Designing a minibinder against FpoC

The target is the archaeal protein FpoC, or possibly one domain of it.

Target sequence: MAEISEKPTVEEISTLLRNKFSDKLKVTGTATRRVFVKVEKDAIHPVCEYIHNILSFEHATSIMGNDMKDHMEVIYHLSNYYSGVIIELTTDLPLDDLHVRSVSDIWGGGNWHERETHELFGIVFDGHPKLERLLTPDSYEFYPFRKSYKLRGQE

Starting binder: DVYDDVDELIEQAKILIEEAKELKKENPKLAPYFQRKLNQLRGILKFFQDVKKSGGRSMSLKKKYIDYEVASDKLQLIAKQVKENQ

This is the structural model for those sequences.
Amino acid sequence: MAEISEKPTVEEISTLLRNKFSDKLKVTGTATRRVFVKVEKDAIHPVCEYIHNILSFEHATSIMGNDMKDHMEVIYHLSNYYSGVIIELTTDLPLDDLHVRSVSDIWGGGNWHERETHELFGIVFDGHPKLERLLTPDSYEFYPFRKSYKLRGQE
Amino acid sequence: DVYDDVDELIEQAKILIEEAKELKKENPKLAPYFQRKLNQLRGILKFFQDVKKSGGRSMSLKKKYIDYEVASDKLQLIAKQVKENQ
Repeated sequence: MAEISEKPTVEEISTLLRNKFSDKLKVTGTATRRVFVKVEKDAIHPVCEYIHNILSFEHATSIMGNDMKDHMEVIYHLSNYYSGVIIELTTDLPLDDLHVRSVSDIWGGGNWHERETHELFGIVFDGHPKLERLLTPDSYEFYPFRKSYKLRGQE
Repeated sequence: DVYDDVDELIEQAKILIEEAKELKKENPKLAPYFQRKLNQLRGILKFFQDVKKSGGRSMSLKKKYIDYEVASDKLQLIAKQVKENQ
């Protein structure tokens, strides 16, 4: 097993992620203290487990959606406050399947971010312990950050 | 260094707060969301102002710096999405 330094660099993190998840993950770029990563939706949870457990990213600082019109993105900002590095992890969801496995079992702070994102975009985080309490009839019909949504007018 | 520009961080945070206030005013259905962002940003601004006053450096500053960067990215993305939906 490769040894991981106590304060891995952006380059080390990128290499470790590529090697571990080669066909499920693409490092799309880096910057000073930033790693940009695209991950297949079905690999989100194991990638997030690795980032938390092995790379010591103890904080999910943000989880949000981004409506790209022909698909949805889910964007995660995963932070290592010791090194100052942020991994910006994105995954694409097809509009007819807005599901991704919750990471609230990995980061407790993800619980709130996933609930907020669900209310705003209608993304379902499977396995989230409290997501059903946000699915009121009015909430379900109003996802204010979706571009395709013209509920009171027409398509 | 990251701490050399605390005055610039204070000014940037003030600008971002004004942008969030305008977004809240323009989007009353989303006011609770933007109010939460405003509360977060004001806490971050106060922390930067306290660091400047005390001259201190700490691991807490690194955490707030990261929190600010992520809050800024998130607000910019949301502002773009709200604009595109109008």

All structures and binding outcomes here come from computer prediction, and none has been measured experimentally.

What do K63A and L77P do in the binder's third helix, where K63 rests on target Y81 and L77 on target M64 and N66?

Prediction: The design ranks worse than the parent, the current best on which edits are made. It cannot be placed on the target with confidence. Proline probably disrupts the helix, though the shortening of K63 may also matter.

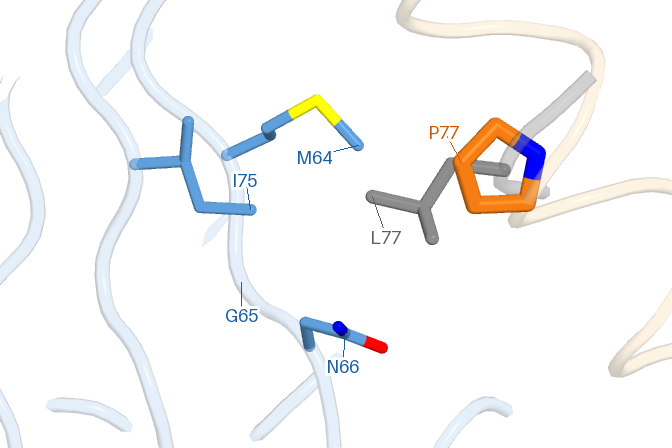
L77P near target M64, N66 and I75, with the old side chain gray, the new one orange and target residues blue. These views use one predicted model apiece and draw its polar contacts as dashes; the discussion ignores those that don't recur across predictions.

What about N27L in a loop and K37R in the second helix, where neither residue has a lasting target contact?

Prediction: The modelled interface improves greatly, and this becomes the parent. L27 meets target L151, R37 forms a salt bridge with target E116, and binder E26 now pairs with target R152. Added hydrophobic contact and charge pairing could both contribute.

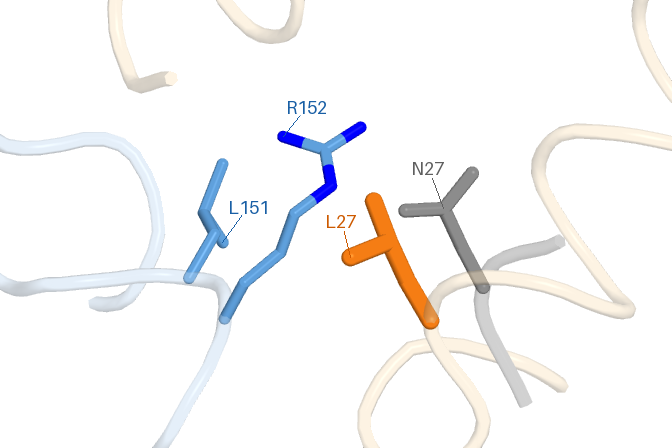
N27L beside target L151 and R152.

How do E26Q in the first helix and Q86N at the tail fare, when both old residues touch target R152, E26 through a salt bridge?

Prediction: The pair is inferior by the score. Both new residues hydrogen-bond to R152, but the salt bridge is gone, as are hydrogen bonds from binder V82 and N85. A neutral amide probably suits arginine less well than an acid does.

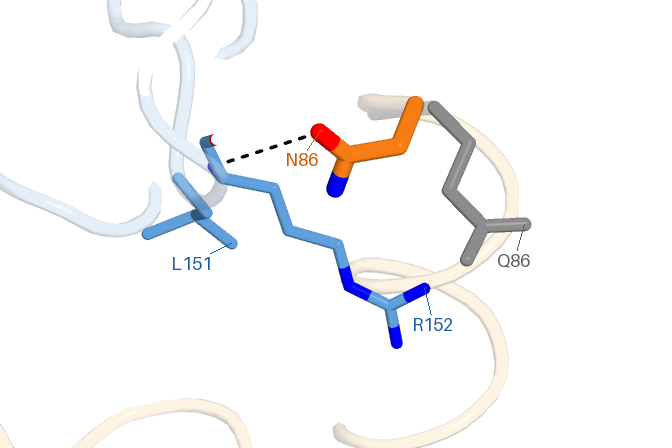
Q86N beside target L151 and R152.

What follows from L30M and Q81Y? Loop residue L30 lies against target P144 and F145, while Q81, in the third helix, touches target N66 and F121 and hydrogen-bonds to the G65 backbone.

Prediction: The predicted effect is negative. M30 keeps the same partners, but Y81 shifts to target F145, R146, K147 and L151. The ring may fit poorly where glutamine sat.

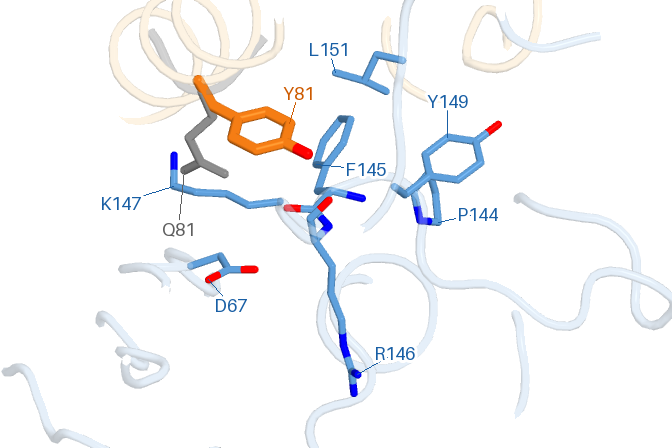
Q81Y with target F145, R146, K147 and L151.

What happens with R36S, where the second-helix arginine leans on target L135, and L61A, at a third-helix position without steady target contact?

Prediction: The design ranks better and is carried forward. S36 only grazes L135, A61 still has no partner, and binder K29 reaches target Q154. The contacts offer no clear explanation.

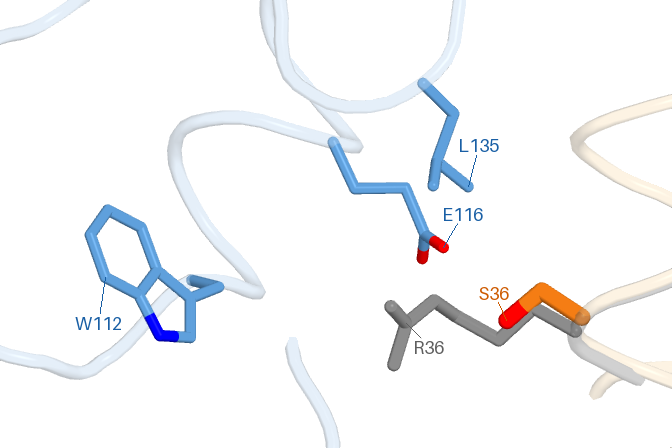
R36S near target W112, E116 and L135.

And R37K, S72V and D73E? R37 pairs with target E116. In the third helix, S72 has no regular partner, and D73 pairs with target R34 near the like-charged target E88.

Prediction: This set is superior by the score and becomes the parent. K37, the starting residue restored, and E73 keep the salt bridges, while binder Y33 gains a hydrogen bond to target E116. V72 makes no steady contact. Glutamate's longer reach may help, but no edit is isolated.

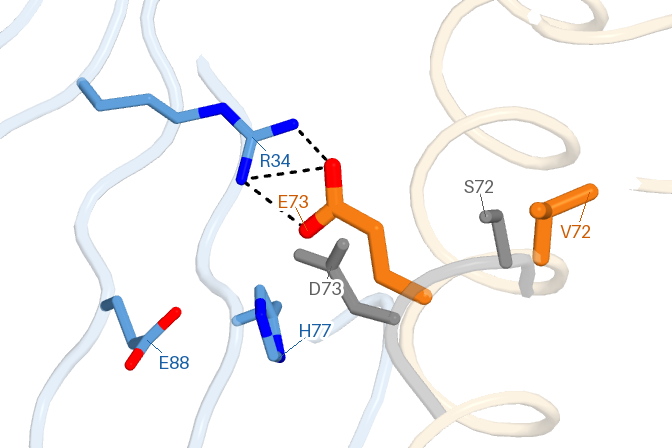
D73E and S72V with target R34, H77 and E88.

What comes of L30F, D67T and K74V? L30 touches target P144. In the third helix, D67 contacts target T61 and hydrogen-bonds to target Y81, while K74 lies along target S62 and M64, hydrogen-bonds to H113 and pairs with E116.

Prediction: The modelled interface deteriorates. F30 still touches P144, but T67 keeps only T61 and V74 only M64. Losing the polar links is a likely cause.

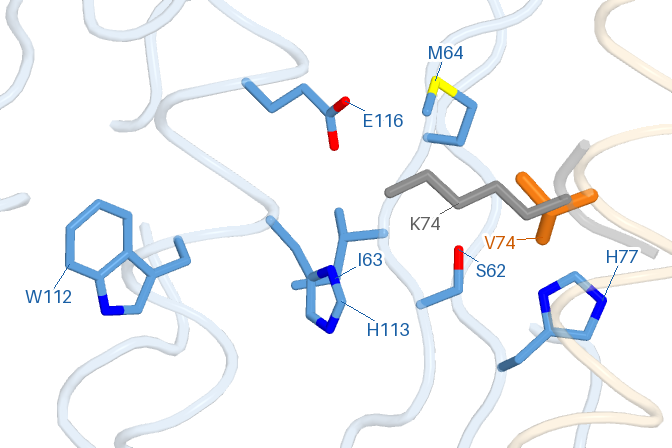
K74V with target S62, M64, H113 and E116.

How about D67L and K74Y, at those same polar contacts, with N85W, where the asparagine ending the third helix touches target L151?

Prediction: The design ranks far worse. L67 loses target Y81, and Y74 hydrogen-bonds to target E116 without a salt bridge. W85 spreads over target P144, F145, K147 and L151, but the added contact apparently cannot offset the losses.

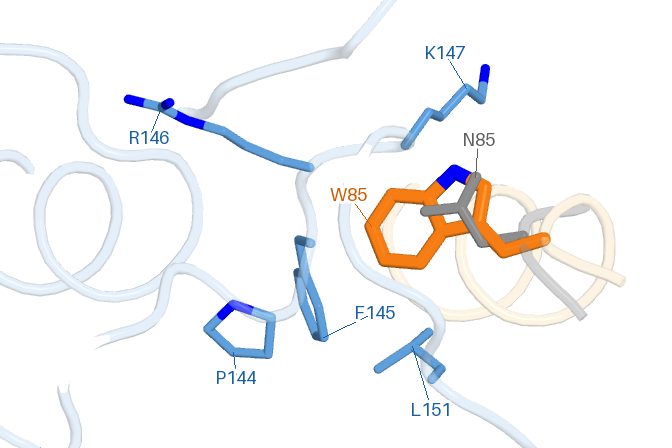
N85W with target P144, F145, K147 and L151.

What do K29E and I66Q change? Loop residue K29 hydrogen-bonds through its backbone to target Y140, and I66, in the third helix, sits against target Y81 and I86.

Prediction: The pair is predicted to be harmful, despite new hydrogen bonds from E29 to target Y149 and Q66 to target S79. Binder E26 loses target R152, which may contribute, and glutamine may suit its hydrophobic neighbours less well than isoleucine.

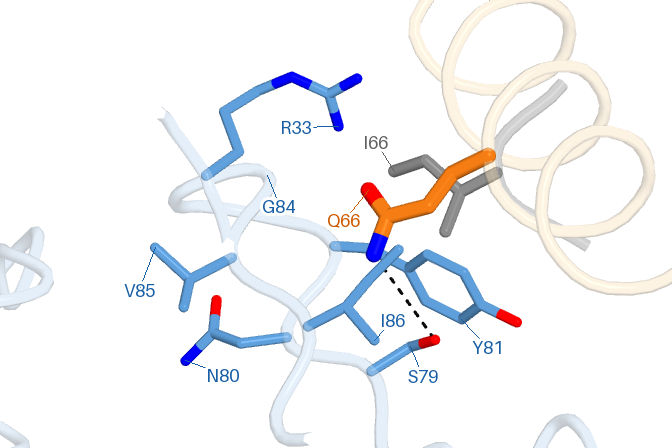
I66Q with target S79, Y81, G84 and I86.

What if K37H and L77S replace the lysine paired with target E116 and the leucine against target M64?

Prediction: The result is inferior by the score. H37 hardly reaches E116, and although S77 still touches M64, binder I78 no longer does. Mostly uncharged histidine and small, polar serine probably make poor substitutes here.

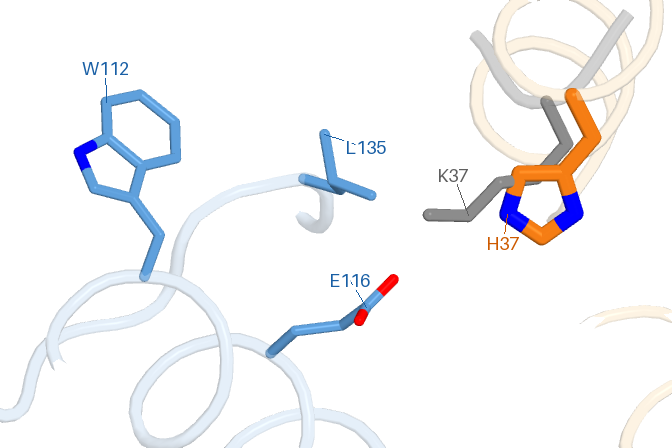
K37H near target W112, E116 and L135.

How do L77M and V82K fare in the third helix, where L77 meets target M64 and V82 meets target F145?

Prediction: They rank worse. M77 moves to target I75, while K82 keeps F145 and hydrogen-bonds to the target P144 backbone. Leaving M64, or bringing charge to a hydrophobic patch, may be the cost.

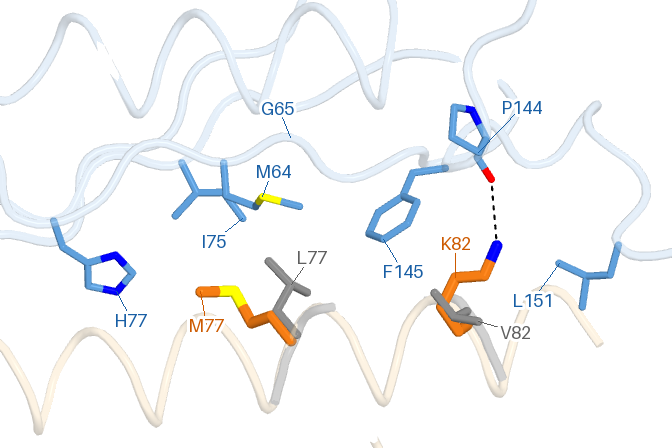
V82K and L77M with target M64, I75, P144 and F145.

What about E73K and K74F, at the residues forming salt bridges with target R34 and E116, respectively?

Prediction: The predicted effect is negative. K73 scarcely contacts R34, and F74 lies against target M64 and E116 with no charge to offer. Losing these bridges probably outweighs removing an acid from beside target E88.

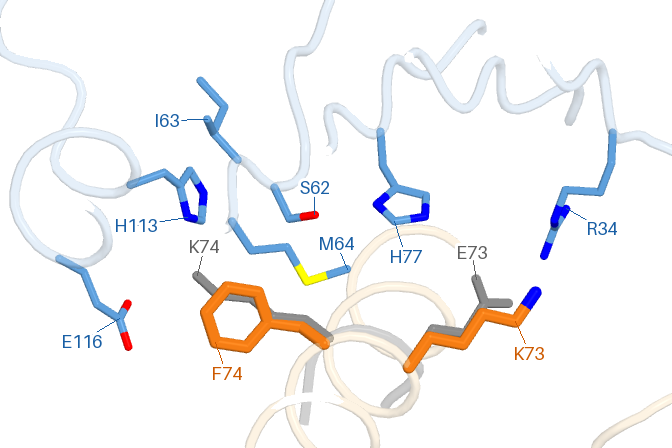
K74F and E73K with target R34, M64, H113 and E116.

What results from S36M, I78M and N85W? S36 brushes target L135, I78 in the third helix contacts target M64 and F145, and N85 touches target L151.

Prediction: The modelled interface deteriorates. M36 gains no closer contact, M78 loses M64, and W85 turns to target K69 and K147. Tryptophan's differing partners across trials suggest it has no well-fitting pocket.

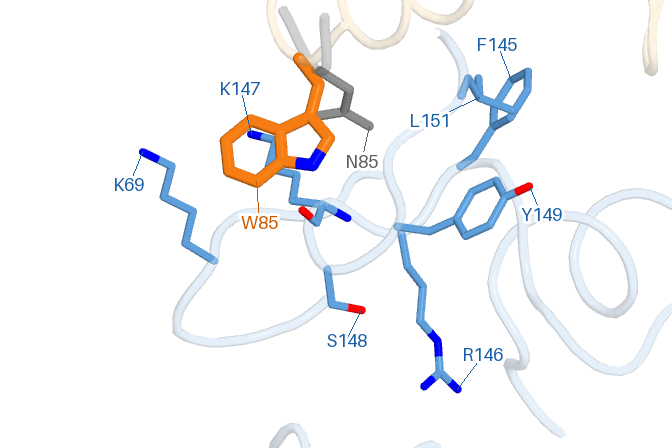
N85W with target K69, K147 and L151.

What do Y33F and D67T do? Y33, in the second helix, nestles among target E116, L120, L135 and F145 and hydrogen-bonds to E116, while D67 hydrogen-bonds to target Y81.

Prediction: Together they are predicted to be harmful. F33 keeps its neighbours and T67 touches target H59 and T61, but both hydrogen bonds vanish. Either loss could explain the result.

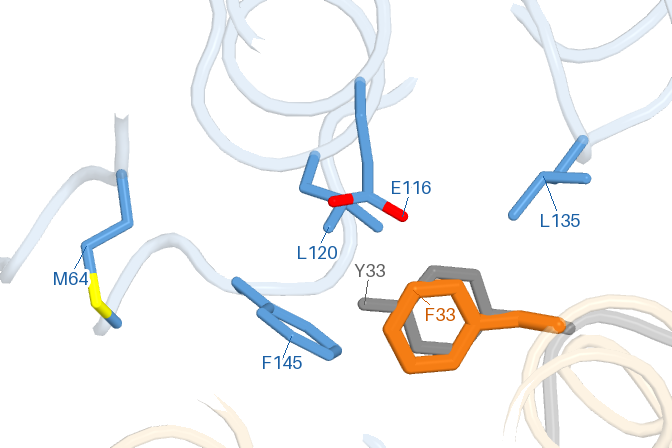
Y33F with target E116, L120, L135 and F145.

What happens with E26L, K62R and I78W? E26 pairs with target R152, K62 in the third helix hydrogen-bonds to the backbone of target Y81 and Y82, and I78 touches target M64 and F145.

Prediction: The design ranks worse. R62 preserves its bonds and W78 adds target E116 and L120, but L26 loses R152. The missing salt bridge is a plausible cause, and tryptophan may also crowd the site.

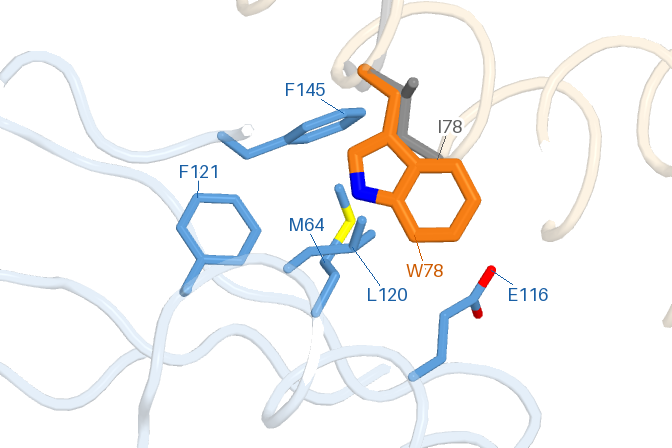
I78W with target M64, E116, L120 and F145.

And E26R with V70I, where E26 pairs with target R152 and V70, in the third helix, rests on target T61, S62, H77 and I86?

Prediction: The pair is inferior by the score. R26 puts positive charge beside R152, probably repelling it. I70 loses S62, and binder Y33 loses its hydrogen bond to target E116.

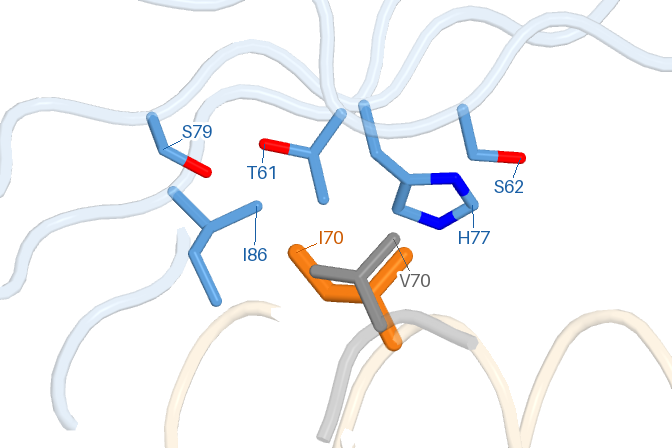
V70I with target T61, S62, H77 and I86.

The best design comes from the sixth trial and carries N27L, R36S, L61A, S72V and D73E. It ranks far better than the start, and its interface is predicted with confidence.

Final binder: DVYDDVDELIEQAKILIEEAKELKKELPKLAPYFQSKLNQLRGILKFFQDVKKSGGRSMSAKKKYIDYEVAVEKLQLIAKQVKENQ

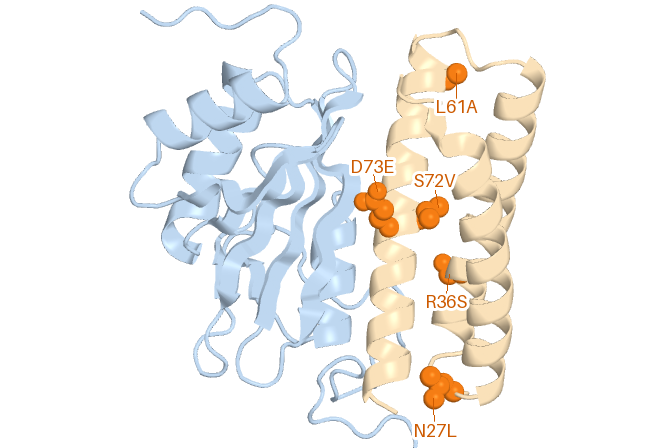
The final complex, with the target pale blue, the binder pale orange and side chains that differ from the start as orange spheres.

What does this target want from a binder?

The predictions favor a third helix that lays hydrophobic I66, V70, L77, I78 and V82 across target I86, T61, M64 and F145, with binder L27 against target L151 and L30 against target P144. They also favor matched charges: binder E26 for target R152, acids at 69 and 73 for target R33 and R34, and positive residues at 37 and 74 for target E116. Binder Y33, K62, D67 and Q81 supply hydrogen bonds, and a small residue suffices at 36.

The predictions disfavor proline in the third helix, removing or reversing the paired charges, and bulky aromatics at binder positions 74, 78, 81 and 85, even where these add contacts. Because every trial combines edits, each single-position preference remains an inference.